# Mutations in a nanobody designed against Mycoplasmopsis synoviae thiol peroxidase

Target, thiol peroxidase: MKVKFGDKELTLNGLAPKHGDKVEAKGALAGSFDQVKFDNKGKMTVLSTFPSIDTKVCDLQVGKLAHLSEKYTDFNFVSFSLDLPPALADYKANHPTGRVEMYSDYFDKKTVSSLGMLINELQLATRAVFVLDKENKLVYSEVKDQVKDQVDFDALEEVLKKY

Starting nanobody (VHH): QVQLQESGGGLVQAGGSLRLSCAASGRTFSRYNMGWFRQAPGKEREFVTAITAITGSTNYADSVKGRFTISRDNAKNTAYLQMNSLKPEDTAVYYCAGSPFPFPGDEEFYDYWGQGTQVTVSS

Predicted starting complex, target first:
């Protein structure tokens, strides 16, 4: 699958999950190198991916997720990126992240790659958002055709309002 | 996030030297690859040089090799461009830029840009 980064054409490692596919996720939470399986605790989940927290578009994405996480408290909000856990911890200490749990997929990239969201040329996650039901099955996805473009947060919120 | 500010530009005679500085605000400077780009009047902005965050490896455009040197001081959150043996064709606005991505010659991967500083080399 191909994506754009500006005028460059890049490749994803696979295909996005289909509606109803079960998603399993794991990674290191900000500030820890321990691998932890994501447990939805019986709640629906917004799961977002992005290339690096050190970019403007990713920073804005997390800010929007943080805002929604305070409004939609019945949902988990999680992010996966290849940023190392200390970089995520520093980000959380200096930015409002709301209820977003920020995971690093640095160790084996398995969460990002199993979603088909790994950019082969960069070894970083592409920009995407997924909504999972209480059984971790996919009910909504947006995978950006242009990595530099922001997630459609209006469309995401329309989905969240249904539940 | 970082904000970038260039300084040290000005007018210099051909054969002279200038040192540009790029001061960064923010806590994350050490994670960014730092680059210098330039834009002459009526031309596209072009890559000049870059230095990586992790290894300090450098890359130079062919037109400046042996004359320009990039460096960084992470303790001061500053990148530098030492420009020696300046030529009239080096006249341009010089931009400092920062990127967490591994493609230092490709301006599309740079998220953070300074406002630019003018360098004018008189013949």
């Amino acid at each position: 699958m191909k994506v754009k980064f500006g005028d460059k054409e890049l490749t994803l490692n696979g295909l996005a999950p289909k509606h109803g596919d079960k998603v399993e996720a794991k990674g290191a939470l900000a500030g820890s190198f321990d691998q932890v399986k994501f447990d939805n605790k019986g709640k629906m989940t917004v799961l977002s991916t992005f290339p690096s927290i050190d970019t403007k578009v990713c920073d804005l994405q997390v800010g929007k997720l943080a805002h929604l996480s305070e409004k939609y408290t019945d949902f988990n909000f999680v992010s996966f990126s290849l940023d190392l856990p200390p970089a995520l911890a520093d980000y959380k200490a200096n930015h409002p992240t709301g209820r977003v749990e920020m995971y690093s997929d640095y160790f084996d990239k398995k969460t990002v790659s199993s979603l088909g969201m790994l950019i082969n040329e960069l070894q970083l996650a592409t920009r995407a958002v997924f909504v999972l039901d209480k059984e971790n099955k996919l009910v909504y996805s947006e995978v950006k055709d242009q990595v530099k473009d922001q997630v459609d947060f209006d469309a995401l919120e329309e989905v969240l309002k249904k539940y | 996030q970082v904000q970038l500010q260039e300084s040290g530009g000005g007018l210099v005679q051909a054969g002279g030297s200038l040192r540009l500085s790029c001061a960064a605000s923010g806590r994350t400077f050490s994670r960014y690859n730092m680059g210098w780009f330039r834009q002459a009047p009526g031309k596209e902005r072009e890559f000049v040089t870059a230095i990586t965050a992790i290894t300090g490896s450098t890359n130079y455009a062919d037109s400046v090799k042996g004359r320009f040197t990039i460096s960084r001081d992470n303790a001061k959150n500053t990148a530098y461009l030492q420009m020696n043996s300046l030529k009239p064709e080096d006249t341009a606005v010089y931009y400092c830029a920062g990127s967490p991505f591994p493609f230092p010659g490709d301006e599309e991967f740079y998220d953070y840009w300074g406002q630019g500083t003018q360098v004018t080399v008189s013949s």

Residues are numbered sequentially along each chain, not by an antibody scheme. All structures and outcomes were computed from predicted complexes and their interfaces, and none was measured.

The target site combined a hydrophobic patch (Phe5, Pro51, Leu122, Leu124) with a polar stretch where a loop enters a helix (Asp54, Thr55, Lys56). The binder's CDR3 covered both and reached target Lys8 and Lys148, while CDR1 faced target Asp54 and the helical residues Ala87, Asp90 and Asn94. Each trial was compared with the baseline, the best design up to that point.

## 1. R27T/R31H

In CDR1, Arg27 formed a salt bridge with target Asp90 and touched Asn94, while Arg31 paired with target Asp54 and touched Ala87. Introducing R27T/R31H was predicted to lower binding sharply. No reliable pose emerged. Removing positive charge opposite the aspartates was the likely cause, though the mutations were not separated.

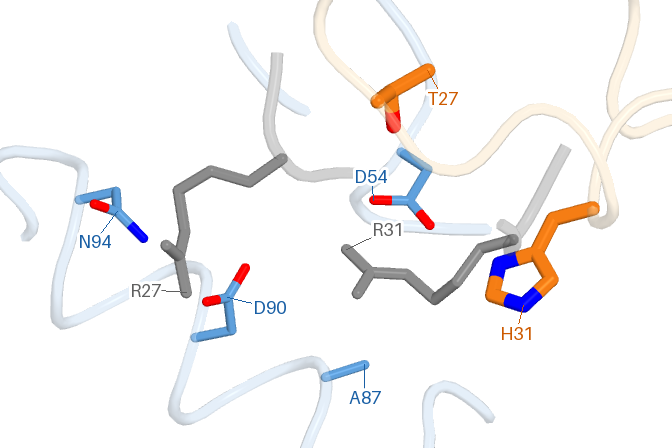
R27T/R31H near target Asp54, Ala87, Asp90 and Asn94, with old side chains gray, new ones orange and target residues blue. Throughout, dashed lines are the polar contacts of just the one model drawn; the text follows the consensus of the predictions, so the two can differ.

## 2. P102M

Pro102 in CDR3 rested against target Leu122. With P102M, the complex was expected to form far less readily. The binder could not be placed with confidence. Methionine is also nonpolar, so the loss may reflect proline's compact size or its restraint of the loop backbone.

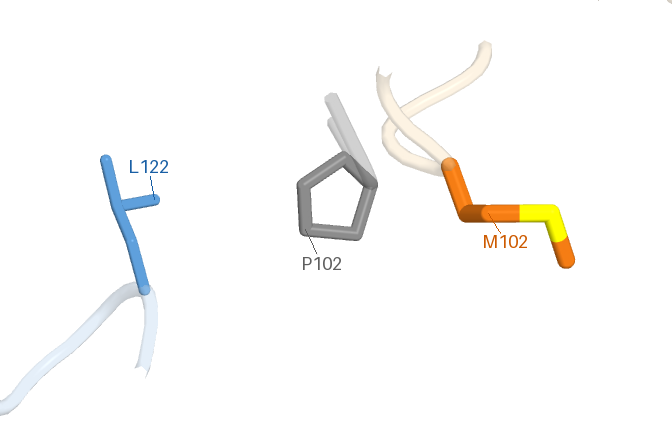
P102M beside target Leu122.

## 3. F103I

Binder Phe103 also lay against target Leu122. The binder with F103I roughly matched the baseline in predicted binding and was not kept. Ile103 preserved the contact, suggesting that an aromatic ring was dispensable. Elsewhere, binder Arg31 gained a salt bridge to target Asp90, and binder Tyr112 lost its packing with target Thr55.

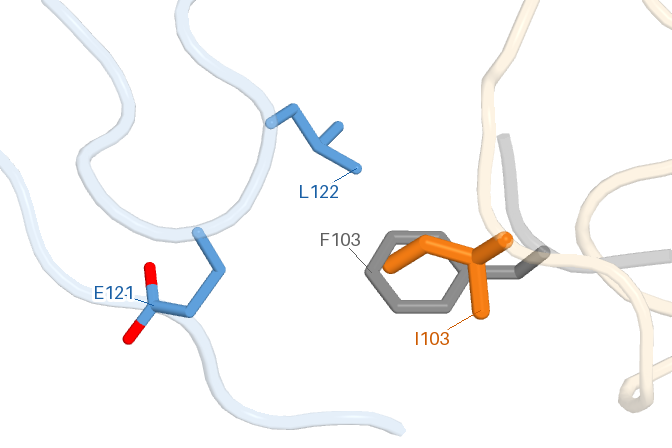
F103I beside target Glu121 and Leu122.

## 4. F103L/F109R

Binder Phe103 touched target Leu122, and binder Phe109 sat against target Phe5, Lys8 and Leu122. Predicted affinity following F103L/F109R turned out far lower. No dependable complex was obtained. Arginine was the likelier culprit, since it would put positive charge beside hydrophobic residues and a lysine, but it was not tested alone.

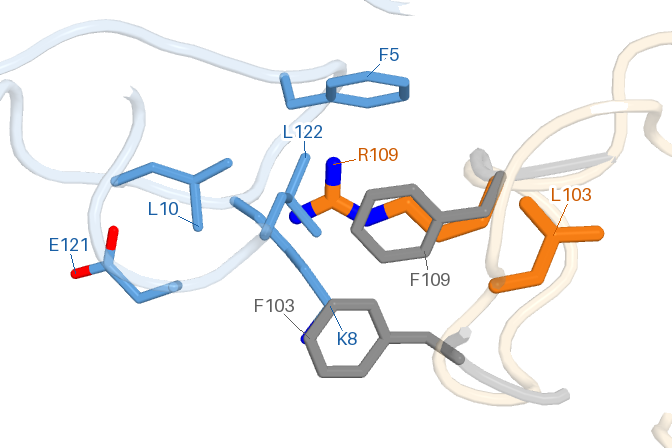
F103L/F109R overlaid on the baseline pose, with target Phe5, Lys8, Leu10, Glu121 and Leu122.

## 5. F101N/E108S

Binder Phe101 nestled among target Phe5, Pro51, Thr55 and Leu124. Binder Glu108 touched target Gly6 and hydrogen-bonded with Lys148 and the backbone of Asp7, close to that aspartate's like charge. F101N/E108S rendered the modelled binder much less sticky toward the target. Its placement was uncertain. A small polar asparagine probably covered the hydrophobic patch poorly, although E108S may have contributed.

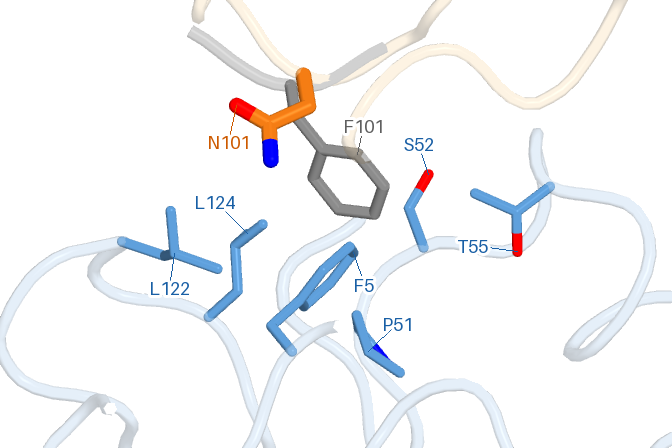
F101N overlaid on the baseline pose, with target Phe5, Pro51, Ser52, Thr55, Leu122 and Leu124.

## 6. D111Q

Asp111 in CDR3 contacted target Thr55 and hydrogen-bonded to the Lys56 backbone. Introducing D111Q was predicted to reduce binding greatly. No trustworthy pose remained. A carboxylate probably suited this spot better than a neutral amide, being a stronger hydrogen-bond acceptor and complementary to the nearby lysine.

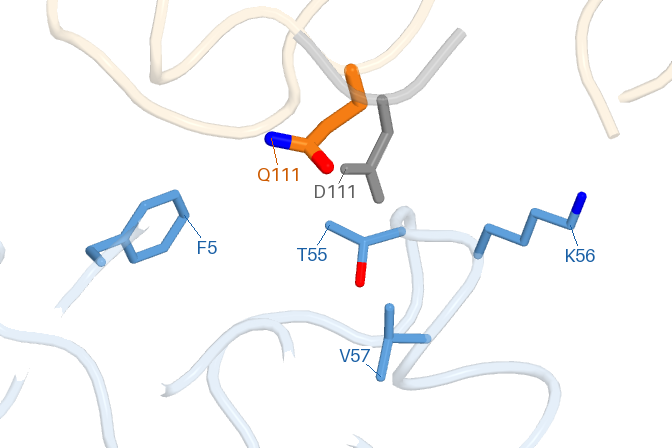
D111Q near target Phe5, Thr55, Lys56 and Val57.

## 7. D111L/Y112F

Binder Asp111 and Tyr112 both engaged target Thr55 and Lys56, and the tyrosine also hydrogen-bonded to the target Asp54 backbone. With D111L/Y112F, the complex was expected to form much less readily. New contacts could not be assigned. Neither replacement side chain can hydrogen-bond to the target backbone, so either could explain the loss.

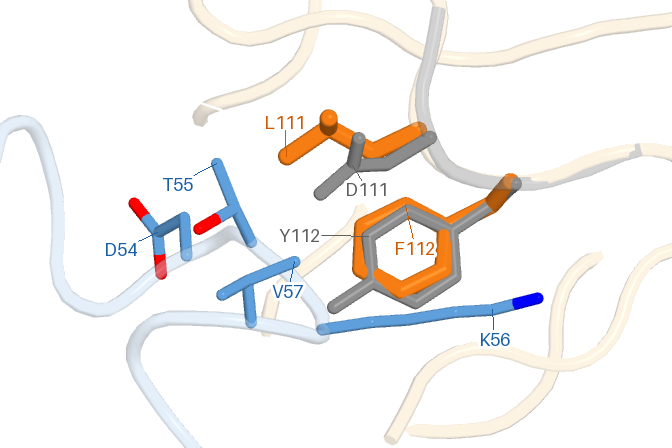
D111L/Y112F overlaid on the baseline pose, with target Asp54, Thr55, Lys56 and Val57.

## 8. T28G/D111E

Thr28 in CDR1 only grazed target Asp54 and Asp90, while binder Asp111 met target Thr55 and Lys56. Computed affinity following T28G/D111E turned out higher, and this design became the baseline.

Gly28 made no stable contact, and Glu111 kept the packing with target Thr55 and a hydrogen bond to the Lys56 backbone. Binder Asp106 stopped packing against target Lys8, and binder Tyr112 lost its contact with target Thr55 and its bond to Lys56. The contacts therefore did not explain the gain, which this trial could not assign to either mutation.

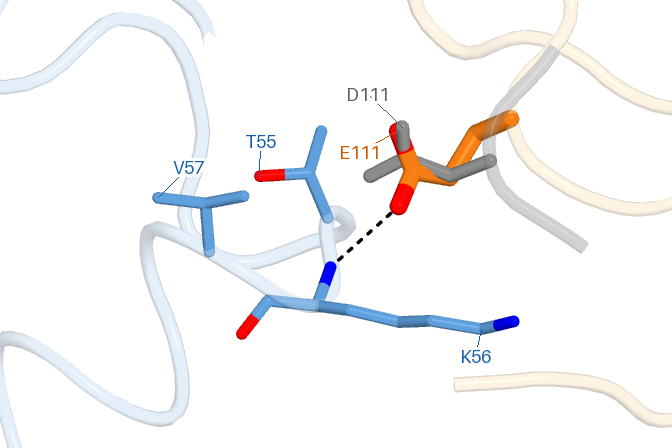
D111E near target Thr55, Lys56 and Val57.

## 9. P100L/F109L

In CDR3, Pro100 lay against target Ser52, Asp54 and Thr55, and Phe109 against target Phe5 and Leu122. The binder with P100L/F109L was predicted to underperform the baseline by a wide margin. It had no well-defined pose. Hydrophobicity alone seemed insufficient: the proline's rigidity, the phenylalanine's flat ring or both may have mattered.

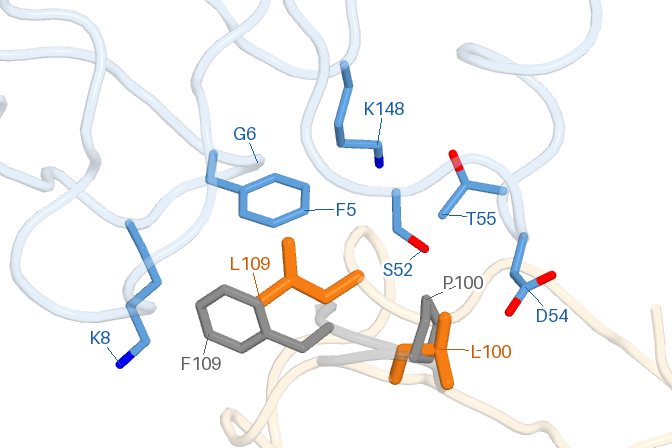
P100L/F109L near target Phe5, Lys8, Ser52, Asp54 and Thr55.

## 10. T55D

The binder's own Thr55, in CDR2, had no consistent contact with the target. T55D left the modelled binder about as sticky as before and was not adopted. The aspartate likewise made no stable contact, which probably explained its small effect.

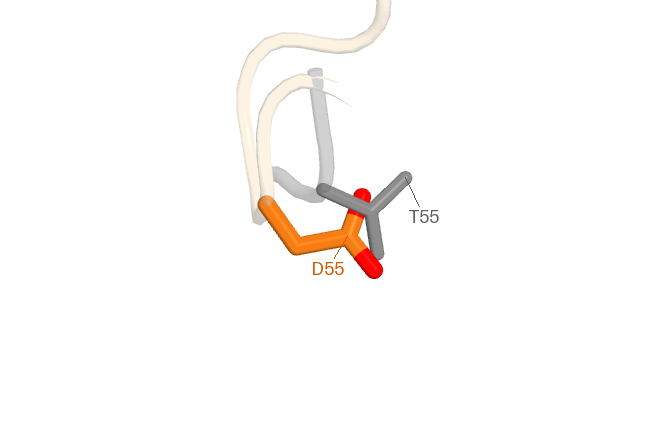
Binder T55D, with no target residue close enough to be drawn.

## 11. F103I

On the baseline carrying T28G/D111E, binder Phe103 touched target Glu121 and Leu122. Introducing F103I was predicted to raise binding, and the mutation was carried forward. Ile103 touched only target Leu122, and binder Pro102 lost its contact with that residue, so the contacts offered no clear explanation. The same mutation had been neutral in trial 3, suggesting that its value depended on the surrounding sequence.

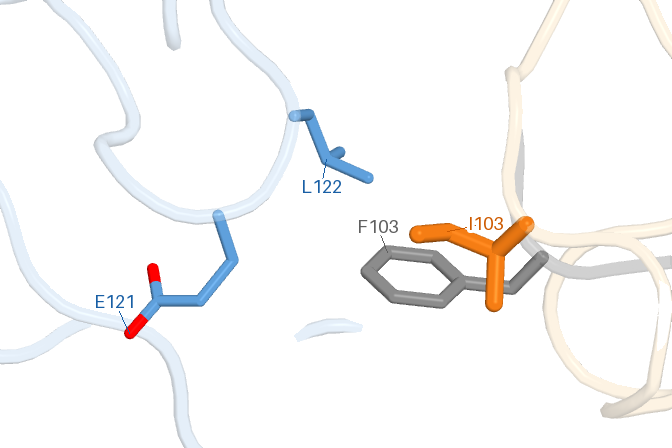
F103I next to target Glu121 and Leu122.

## 12. F101T/E111M

Binder Phe101 contacted target Phe5, Pro51, Thr55 and Leu124, while binder Glu111 met target Thr55 and the Lys56 backbone. With F101T/E111M, the complex was expected to form far less readily. No convincing pose was found. Losing the ring's nonpolar surface, the carboxylate or both could have been responsible, in line with trials 5 and 6.

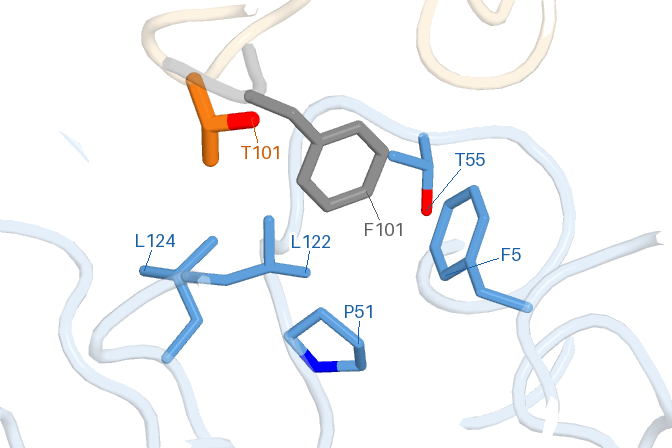
F101T overlaid on the baseline pose, with target Phe5, Pro51, Thr55, Leu122 and Leu124.

## 13. R27F/Y112F

Binder Arg27 paired with target Asp90 and touched Asn94. Binder Tyr112 hydrogen-bonded to the target Asp54 backbone and leaned on Lys56. Predicted affinity following R27F/Y112F turned out much lower. The binding geometry was unresolved. Removing the arginine's charge and the tyrosine's hydroxyl probably cost polar anchors, though their shares were unknown.

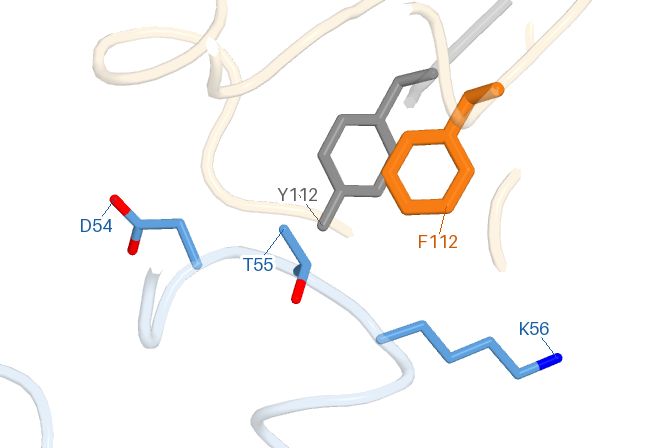
Y112F near target Asp54, Thr55 and Lys56.

## 14. F109W/E111Q

Binder Phe109 sat against target Phe5, Lys8 and Leu122, and binder Glu111 engaged target Thr55 and the Lys56 backbone. The binder with F109W/E111Q fell far short of the baseline in predicted binding.

Trp109 kept the ring's contacts and added target Leu10, but Gln111 lost the hydrogen bond and merely brushed target Phe5 and Thr55. Binder Glu108 lost its backbone hydrogen bond to target Lys148, while binder Tyr32 gained a bond to target Asp54 and binder Asp106 regained packing with target Lys8. Given trial 6, the missing carboxylate was a plausible cause, although tryptophan's bulk could not be excluded.

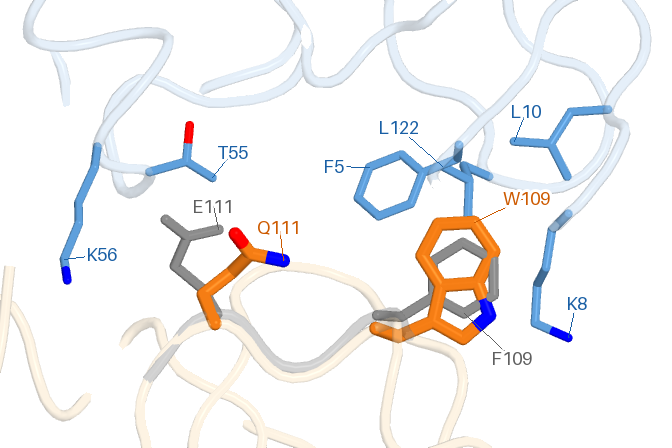
F109W/E111Q near target Phe5, Lys8, Leu10, Thr55, Lys56 and Leu122.

## 15. F109I/E111Y

This trial again replaced binder Phe109, on the hydrophobic patch, and Glu111, at the target Lys56 backbone. F109I/E111Y rendered the modelled binder far less sticky. It could not be positioned reliably. Branched isoleucine may have fitted the ring's place poorly, and tyrosine exchanged an acid for a bulky neutral group. Neither effect was isolated.

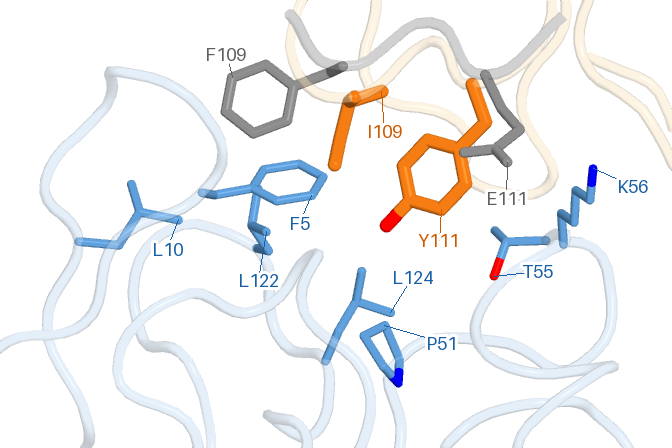
F109I/E111Y near target Phe5, Leu10, Pro51, Thr55, Lys56, Leu122 and Leu124.

## 16. R27T

Binder Arg27 formed a salt bridge with target Asp90 and lay against Asn94. Introducing R27T alone was predicted to lower binding. Thr27 only skimmed target Asp90, so the short neutral side chain apparently could not replace arginine's reach and charge. The larger loss in trial 1 suggested that R31H had also done harm, although the baselines differed.

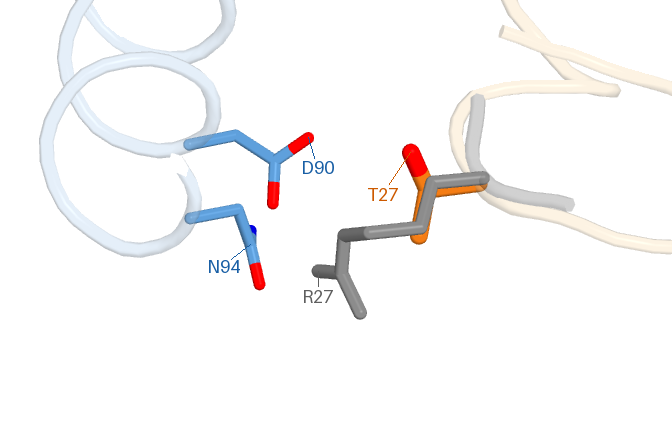
R27T near target Asp90 and Asn94.

## 17. T55D/G105D

Neither binder Thr55 in CDR2 nor Gly105 in CDR3 had a persistent target contact. With T55D/G105D, the complex was expected to form more readily, and both mutations entered the baseline.

Neither aspartate made a stable contact, but binder Pro102 regained its packing against target Leu122. An indirect effect was plausible, such as a less flexible CDR3 once glycine was replaced. T55D alone had been neutral on an earlier baseline, which pointed toward G105D without isolating it.

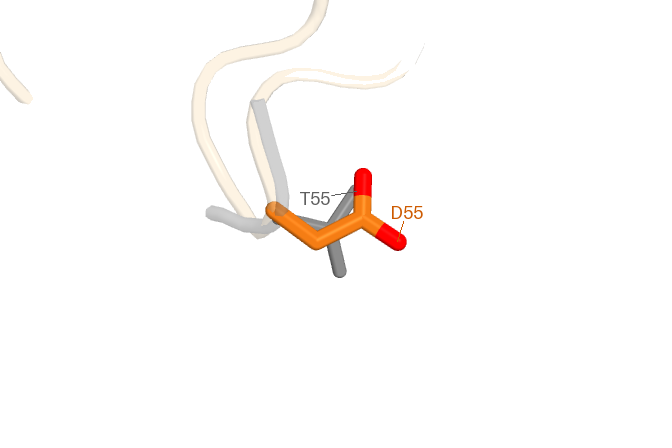
Binder T55D, with no target residue near enough to appear.

## 18. E111D

Binder Glu111 touched target Thr55 and hydrogen-bonded to the Lys56 backbone. Computed affinity following E111D, a return to the starting residue, turned out lower, and glutamate was retained.

Asp111 kept both interactions and added packing with target Lys56. Binder Tyr112 gained packing with target Asp54, while binder Glu108 lost its contact with target Lys8. These shifts did not clearly explain the loss, though glutamate's extra methylene may have positioned the carboxylate with less strain. The result supported a contribution from D111E in trial 8.

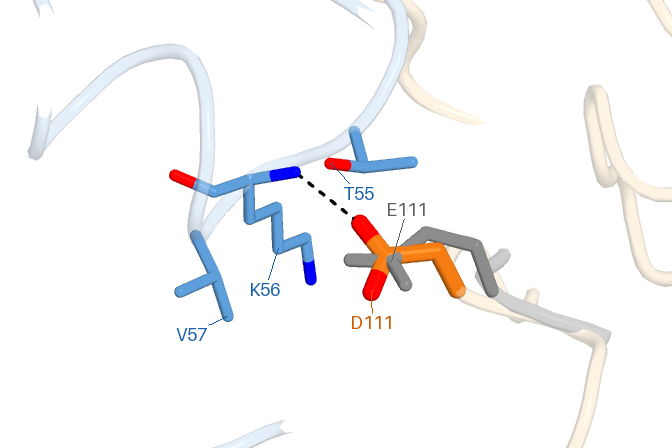
E111D near target Thr55, Lys56 and Val57.

## The resulting design and the target's preferences

Best design: QVQLQESGGGLVQAGGSLRLSCAASGRGFSRYNMGWFRQAPGKEREFVTAITAIDGSTNYADSVKGRFTISRDNAKNTAYLQMNSLKPEDTAVYYCAGSPFPIPDDEEFYEYWGQGTQVTVSS

This design carried T28G/T55D/F103I/G105D/D111E. Its predicted binding was far better than that of the starting nanobody, and its interface was modelled with moderate confidence.

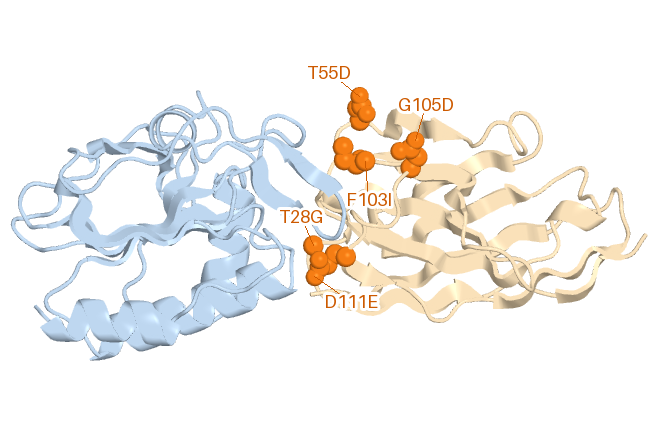
The final complex, with the target pale blue, the binder pale orange and side chains that differ from the start as orange spheres.

The predictions favored an acid at binder position 111, facing target Thr55 and the Lys56 backbone, with glutamate ahead of aspartate. Every variant with a neutral residue there fared much worse. They also favored long, positive side chains in CDR1: Arg27 opposite target Asp90 and, less certainly, Arg31 opposite target Asp54 and Asp90.

Over the hydrophobic patch, the predictions favored keeping binder Pro102 and the rings of Phe101 and Phe109, with isoleucine at position 103 matching or exceeding phenylalanine. Along the polar stretch, they favored compact Pro100 and hydrogen-bonding Tyr112. The evidence for binder positions 100, 101, 109 and 112 came only from paired mutations.

Binder positions 28, 55 and 105, which had little or no target contact, left room for change. The predictions argued against neutralizing position 111, removing the CDR1 arginines, replacing the CDR3 prolines at 100 and 102, or putting polar side chains on the hydrophobic patch.